Antibody recognition of a bacterial dehydrogenase-like protein

The target was a bacterial 3-hydroxyisobutyrate dehydrogenase-like NAD-binding domain-containing protein.

Target sequence: MISCTFLGENIVHIGDNGAGQIAKTCNQVLVSQTIAAVGEALLLAKAAGVDPANVRKALLGGFAGSRILEIHGQRMLNHDFQPGFKTKLHHKDMRIAMQTAHELGLALPGAALATQYLNALMGTGQGELDSAAIVLTQERTSDVHLNK

Starting antibody Fv, numbered sequentially along each chain: VH: EVKLHQSGAELVNPGASVKISCKAPGYPYSYFDIEWVKQRPGHGLEWIGEINVLFGITNYNEKFKDKATFTADTSSNTAYMQLSSLTSDDSAVYYCAKDDAEYWGQGTTVTVSS VL: DIELTQSPSSMYASLGERVTITCKASQDLKKDLNWFQQKPGKSPKTLIYHASTLKDGVPSRFSGSGSGQDYSLIISSLEFEDMGIYYCLQTFNFPWTFGGGTKLELK

In silico complex, binder last:
């Protein structure tokens, strides 16, 4: 059992309206890449013959732990992609991030990679799935499946 | 179909506070945003702000920054909006919305007695 | 704040008529514009998102078009159930803002 302080108590007020939009964009850059990284880590374990569920549990206790590994990682293991947060919404947020970066002359190569996973899900008609569904693209690429 | 369930109508005195709830479907600790919207005759629809239910990140419309406070209960996927220092101008129907306002709650009527 | 100017503010139309409602933004929305319908005493019901994508379950007589600052909602052949108020909403930048509404009434 993970003993956590209730999240509703962590209300963050970010500057003016422009600052709030940027903070949301930063969140989506981080969340998308973390989802992709979690997917890869679990698939690495699976391909190597190690139980991905045990790897997730071990990693949650260390510096690699995150809410994304906790929540989205479990959804990946269960192959349950009912949203949450829909891929089509994450895809919009990453379009905004990449446009903002372009206007600023800011390189975001990791965000660009995460966007490509979201592009693939949109292109295959999977925009209504939770963005944890990024792992489905990764599974197809190497033919390694967390639910098999 | 996503169904957002809001708390019931409120009749309150001027100067009081009220707290409106919005429960979203899904598993505990789901990651999503809830938007809050005010509707009253003569003023159209106004976006009050949003909260990310999992992380608690908030964005307020500047007009409502001193009026509304968002909180959330991640285990039940429920967002809350507290309206403080109520006046007759706060009498309205309040909606929650999810997924870039693709889905809307049924609305909560707040009536501030005069 | 981004202003949305919706036209007309109200209109009368006959069954089977083609209806067009417009929404003009004060800046480029990159197609981050939704259309929704609201009937008296009811919650809003989203019809179109991302300017032109029809939400699942919405009748195909509804369509959306536009880009940049100029957007339109089209009802190809008006039905009795289509009476109500129509709004545009931009989701491009905070604060999100709404059009003033278009009340559609039977002629």

All structures and binding outcomes described here were computed, and none was measured in an experiment.

The first mutant combined heavy-chain Thr58Val with light-chain Thr91Val and was predicted to be neutral relative to the starting design, which remained the reference. Neither residue at position 58 held a steady contact. Val91 kept the backbone hydrogen bond to target Lys92 but lost the side-chain one, suggesting that the threonine hydroxyl was dispensable.

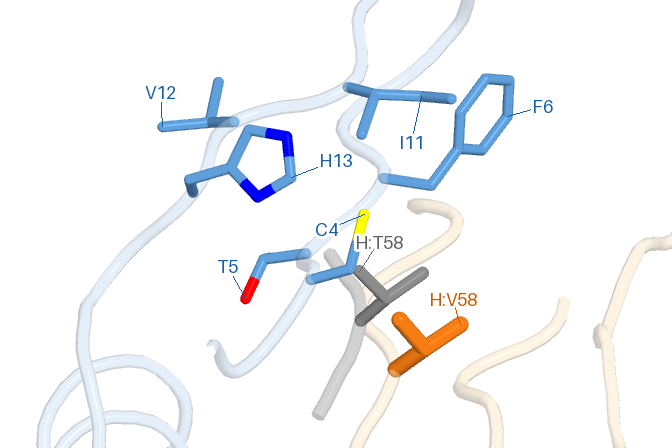
Heavy-chain Thr58Val near target Ile11, Val12 and His13, with the old side chain gray, the new one orange and target residues blue. In every panel, a dashed line is a polar contact in that particular model; the text goes by what most predictions agree on, which may be fewer bonds.

Heavy-chain Ser30Asp with Tyr103Met left computed binding about level, and the reference stood. Ser30 had only grazed target Gly84, whereas aspartate rested against it and formed a salt bridge with target Arg75. Methionine gave up the hydrogen bond from Tyr103 to target Lys86. Gain and loss may have cancelled, or both may have been small.

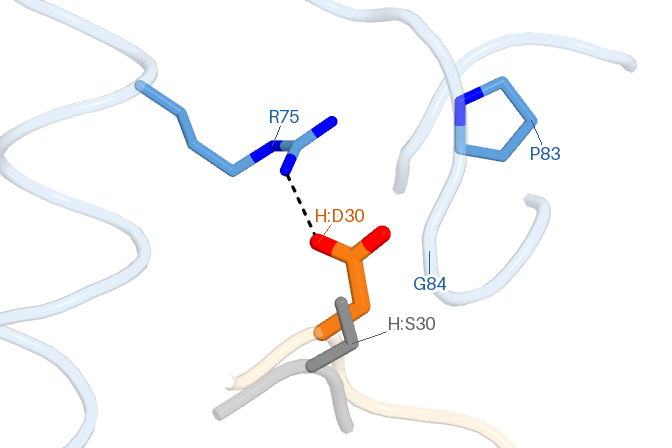
Heavy-chain Ser30Asp beside target Arg75, Pro83 and Gly84.

Heavy-chain Phe55Val with Tyr103Asp was also predicted to be neutral and was set aside. Phe55 had brushed target Asn27 and Val31, and valine reached only Asn27. Asp103 formed no salt bridge with target Lys86 to replace the tyrosine's hydrogen bond, which again appeared expendable.

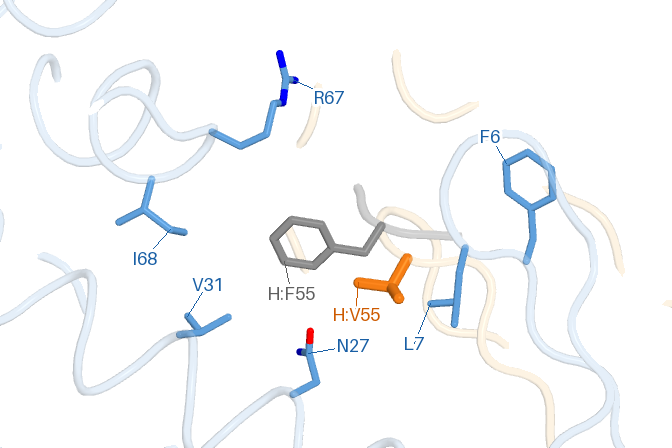
Heavy-chain Phe55Val near target Asn27, Val31 and Arg67.

A mutant carrying heavy-chain Asp100Ser and Glu102Asp was predicted to bind worse and was dropped. In the reference, these CDR-H3 acids paired with target Lys92 and Lys88, respectively. Removing one charge and shortening the other side chain could have disrupted both salt bridges, but the mutant's placement was too uncertain to show this.

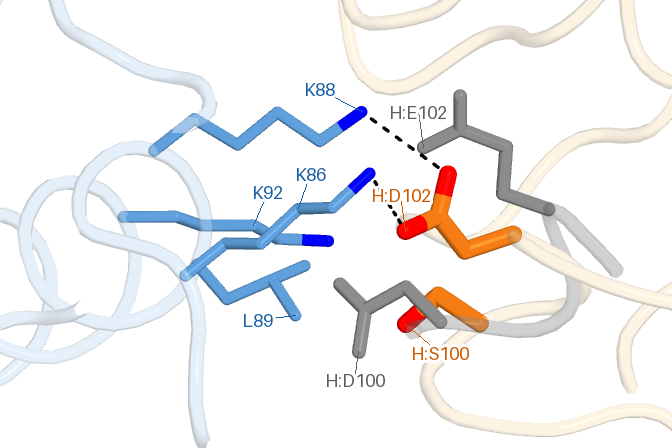
Heavy-chain Asp100Ser and Glu102Asp with target Lys86, Lys88, Leu89 and Lys92.

With light-chain Lys30Gln, computed binding went up, and this mutant became the reference. The CDR-L1 lysine had made only glancing contact with target Arg95 and Gln99, while glutamine hydrogen-bonded to Arg95. An uncharged amide probably suited the arginine better than another positive charge. Heavy-chain Tyr31 and Phe55 also settled against target Val31.

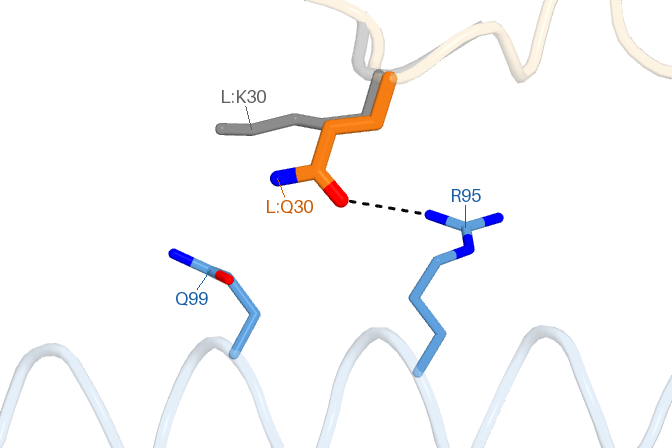
Light-chain Lys30Gln beside target Arg95 and Gln99.

Heavy-chain Phe55Trp made no appreciable difference to computed binding and was not kept. The larger ring exchanged packing against target Thr5 and Val31 for packing against Asn27, Arg67 and Ile68. This CDR-H2 position seemed to tolerate hydrophobic side chains of several sizes.

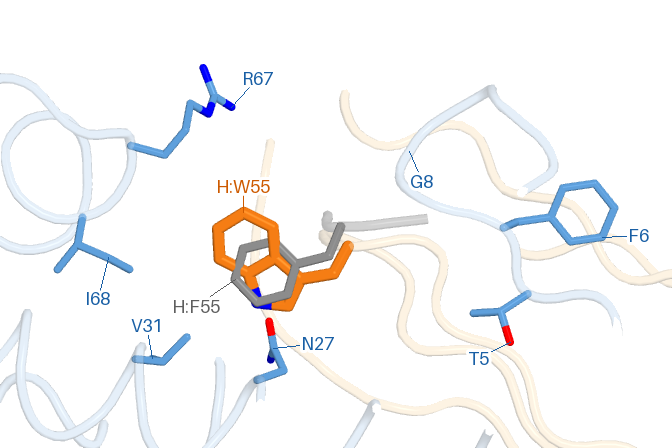
Heavy-chain Phe55Trp among target Thr5, Asn27, Val31, Arg67 and Ile68.

Heavy-chain Thr58Ile with Asn59Gly was predicted to be beneficial, and both changes entered the reference. Isoleucine packed against target Ile11, which threonine had scarcely reached. Glycine largely gave up the asparagine's contact with target Gly20, and light-chain Phe94 took up packing there while leaving target Lys24. A longer hydrophobic side chain and the space freed beside it may both have helped, though their effects were not separated.

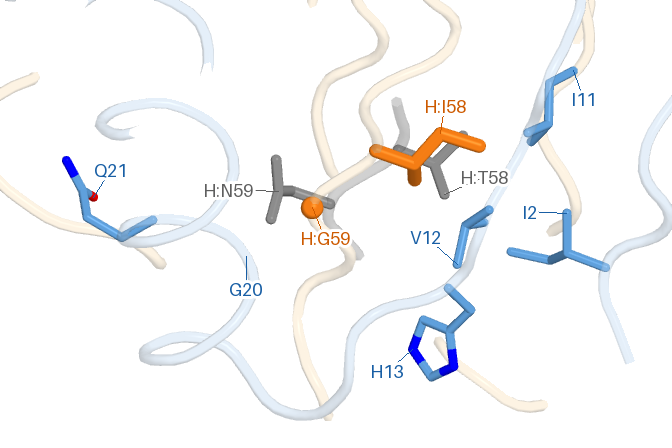
Heavy-chain Thr58Ile and Asn59Gly near target Ile11, Val12, Gly20 and Gln21.

The mutant combining heavy-chain Tyr31Pro and Ile57Tyr was predicted to bind better and replaced the reference. Proline surrendered the tyrosine's hydrogen bonds to target Asn27 and Gln28, but kept the backbone hydrogen bond to Phe85 and lay against both Gly84 and Phe85. Tyr57 contacted target Lys24 and Asn27, where isoleucine had met Ala23 and Asn27. Heavy-chain Phe55 gained contacts with target Gln28 and Phe85, and heavy-chain Tyr27 with Gly84. The compact proline may have let its neighbours close in, although credit belonged to the pair of changes.

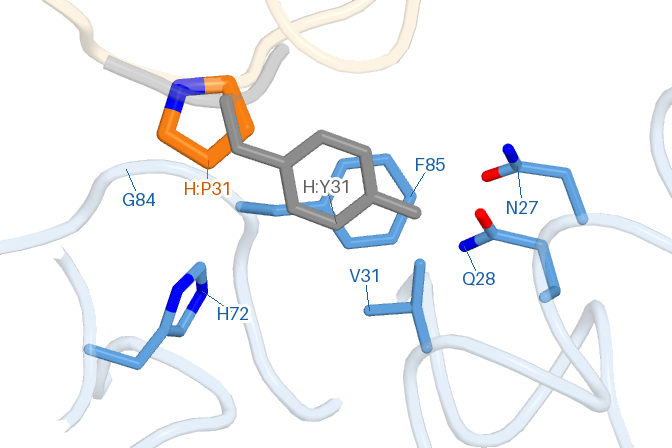
Heavy-chain Tyr31Pro near target Asn27, Gln28, Gly84 and Phe85.

Computed binding went down sharply for heavy-chain Tyr57Phe with light-chain Phe92Gly, and neither was retained. Lacking the hydroxyl, ring 57 left target Asn27 for Cys4, Phe6 and Ala23, while staying on Lys24. Gly92 lost the backbone hydrogen bond to target Gln21, perhaps through added flexibility. Heavy-chain Phe55 also left target Gln28 and Phe85, and new CDR-H2 contacts with Thr5 and Ile68 evidently did not compensate.

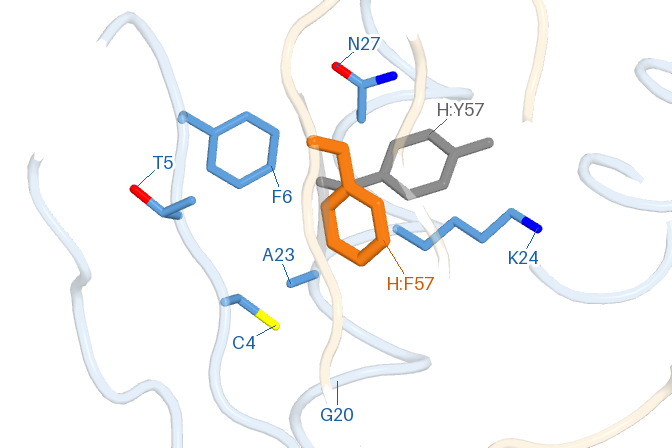
Heavy-chain Tyr57Phe among target Cys4, Phe6, Ala23, Lys24 and Asn27.

Heavy-chain Pro31Glu with light-chain Phe92Leu was predicted to be deleterious, leaving the reference in place. Glutamate formed a salt bridge with target Arg75, but sat near the like-charged Asp130 and lost the proline's hold on Phe85. Leu92 touched target Ile96 instead of hydrogen-bonding to Gln21. Heavy-chain Asp33 also lost its salt bridge to target Lys24, so the new ion pair apparently came at too high a price.

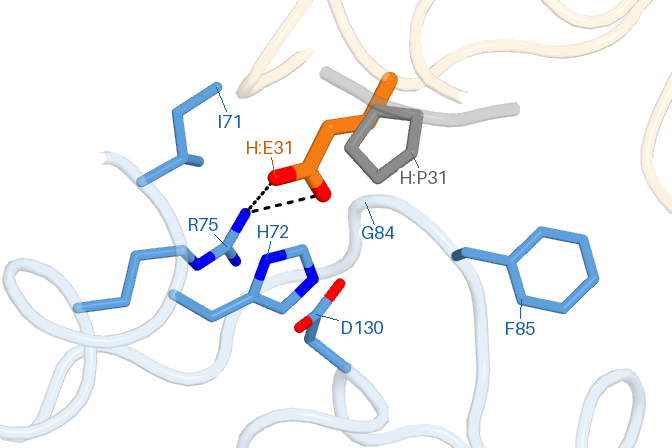
Heavy-chain Pro31Glu near target Arg75, Gly84, Phe85 and Asp130.

Light-chain Asp32Asn was predicted to bind worse and was discarded. Asparagine still lay against target Lys92 but could not form the salt bridge with Arg95, and light-chain Gln30 lost its hydrogen bond to that arginine. Because the two side chains are nearly the same shape, the negative charge was probably what mattered.

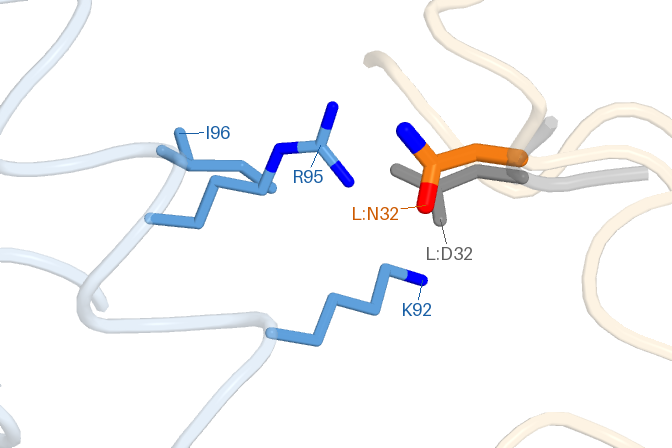
Light-chain Asp32Asn beside target Lys92, Arg95 and Ile96.

Heavy-chain Pro31Asn lowered computed binding, so proline stayed. Asparagine still touched target Phe85, but the backbone hydrogen bond was gone, and neither it nor heavy-chain Tyr27 packed against target Gly84. Light-chain Phe92 also lost its bond to target Gln21. Proline's restricted backbone may have held CDR-H1 in a shape matching the target loop.

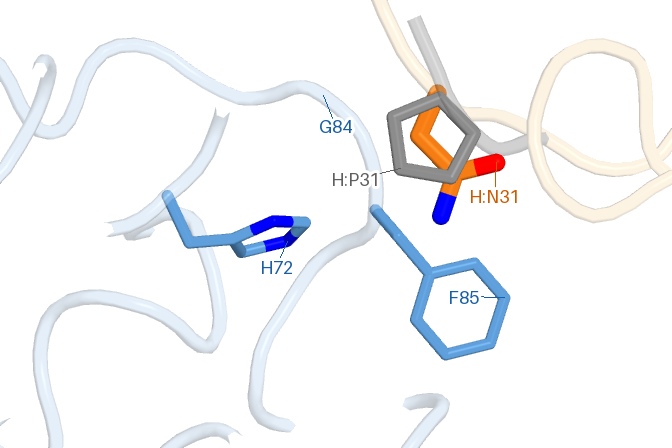
Heavy-chain Pro31Asn near target His72, Gly84 and Phe85.

Heavy-chain Asp100Ile was predicted to be strongly deleterious and was not adopted. Isoleucine packed against target Leu89 and Lys92, but offered no partner for the lysine's charge. Farther away, heavy-chain Pro31 and Phe55 lost their packing on target Phe85. The aspartate's salt bridge therefore appeared to help seat the whole antibody.

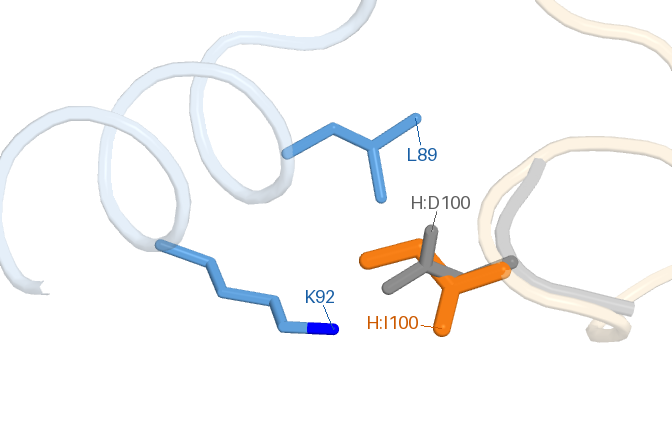
Heavy-chain Asp100Ile beside target Leu89 and Lys92.

For light-chain Tyr49Gln, computed binding was essentially unchanged, and the reference was kept. This framework tyrosine had both packed against and hydrogen-bonded to target Lys88, which glutamine hardly contacted. A new salt bridge between heavy-chain Glu102 and target Lys86 may have offset the loss.

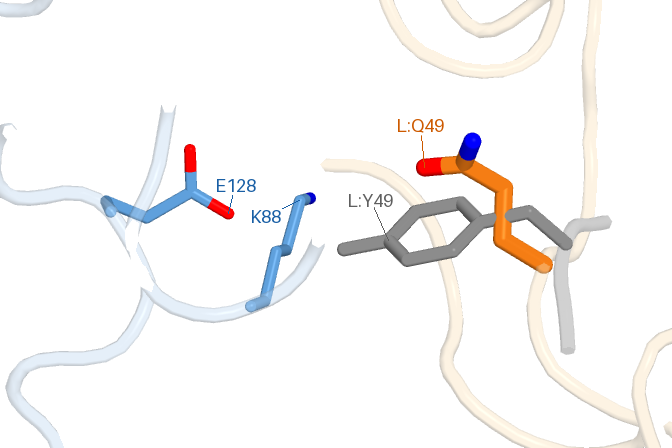
Light-chain Tyr49Gln near target Lys88 and Glu128.

Heavy-chain Leu54Arg with light-chain Phe94Tyr was predicted to bind much worse and was rejected. Leucine had rested on target Ile71, whereas arginine, poorly matched to a hydrophobic partner, found no steady contact. Tyr94 kept packing against target Gln21 but lost the backbone hydrogen bond to it and the contact with Gly20. The antibody shifted, and CDR-H1 lost contacts with target Arg75, Gly84 and Phe85.

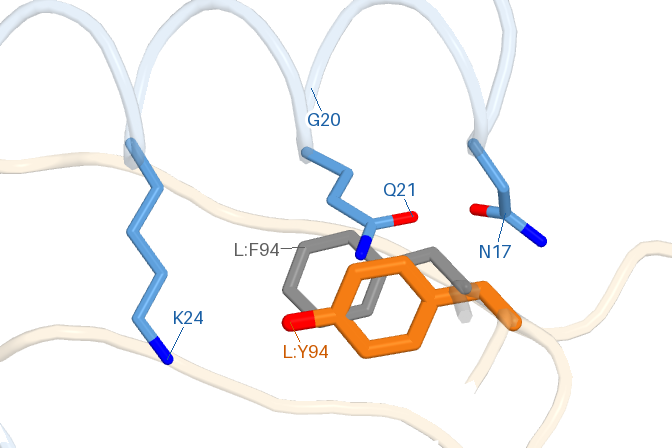
Light-chain Phe94Tyr near target Asn17, Gly20, Gln21 and Lys24.

Pairing heavy-chain Ile58Ala with light-chain Phe94Tyr also sent computed binding far down, and the reference stood. Alanine was apparently too short to pack against target Ile11. Tyr94 hydrogen-bonded to target Lys24 but again lost the backbone bond to Gln21, and heavy-chain Pro31 came away from target Phe85. The recurrence cast suspicion on the added hydroxyl, although Phe94Tyr was never examined alone.

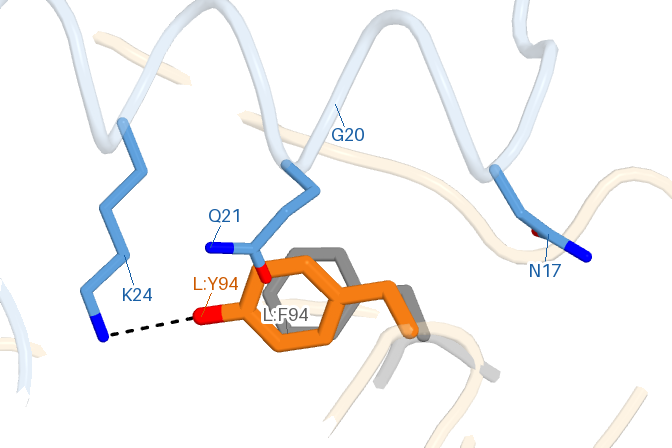
Light-chain Phe94Tyr with target Gly20, Gln21 and Lys24.

The best design carried heavy-chain Tyr31Pro, Ile57Tyr, Thr58Ile and Asn59Gly together with light-chain Lys30Gln. It was predicted to bind far better than the starting antibody, with a confidently modelled interface.

Final sequence: VH: EVKLHQSGAELVNPGASVKISCKAPGYPYSPFDIEWVKQRPGHGLEWIGEINVLFGYIGYNEKFKDKATFTADTSSNTAYMQLSSLTSDDSAVYYCAKDDAEYWGQGTTVTVSS VL: DIELTQSPSSMYASLGERVTITCKASQDLQKDLNWFQQKPGKSPKTLIYHASTLKDGVPSRFSGSGSGQDYSLIISSLEFEDMGIYYCLQTFNFPWTFGGGTKLELK

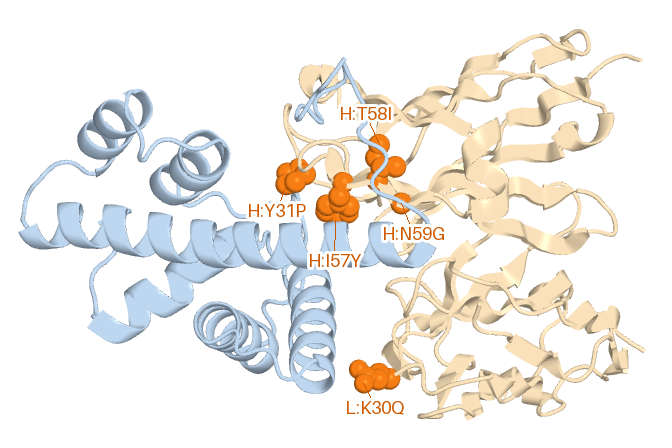
The whole final complex, with the target pale blue, the antibody pale orange and side chains differing from the start as orange spheres.

Overall, the predictions favored acids facing the target's basic residues, most clearly heavy-chain Asp100 at Lys92 and light-chain Asp32 at Arg95, with an uncharged light-chain Gln30 alongside. Heavy-chain Asp33 and Glu50 at target Lys24, Asp99 at Lys86 and Glu102 at Lys88 completed this pattern, though none was tested alone. Close fit was favored elsewhere: heavy-chain Pro31 against target Gly84 and Phe85, and, on evidence from paired changes, hydrophobic heavy-chain Leu54 and Ile58 against target Ile71 and Ile11, Tyr57 beside a small Gly59, and light-chain Phe92 and Phe94 at target Gln21.

Heavy-chain positions 55 and 103 and light-chain positions 49 and 91 appeared more forgiving. The predictions argued against neutralizing the acids at target Lys92 and Arg95, placing lysine beside Arg95, or trading the backbone hydrogen bonds to target Phe85 and Gln21 for new side-chain contacts.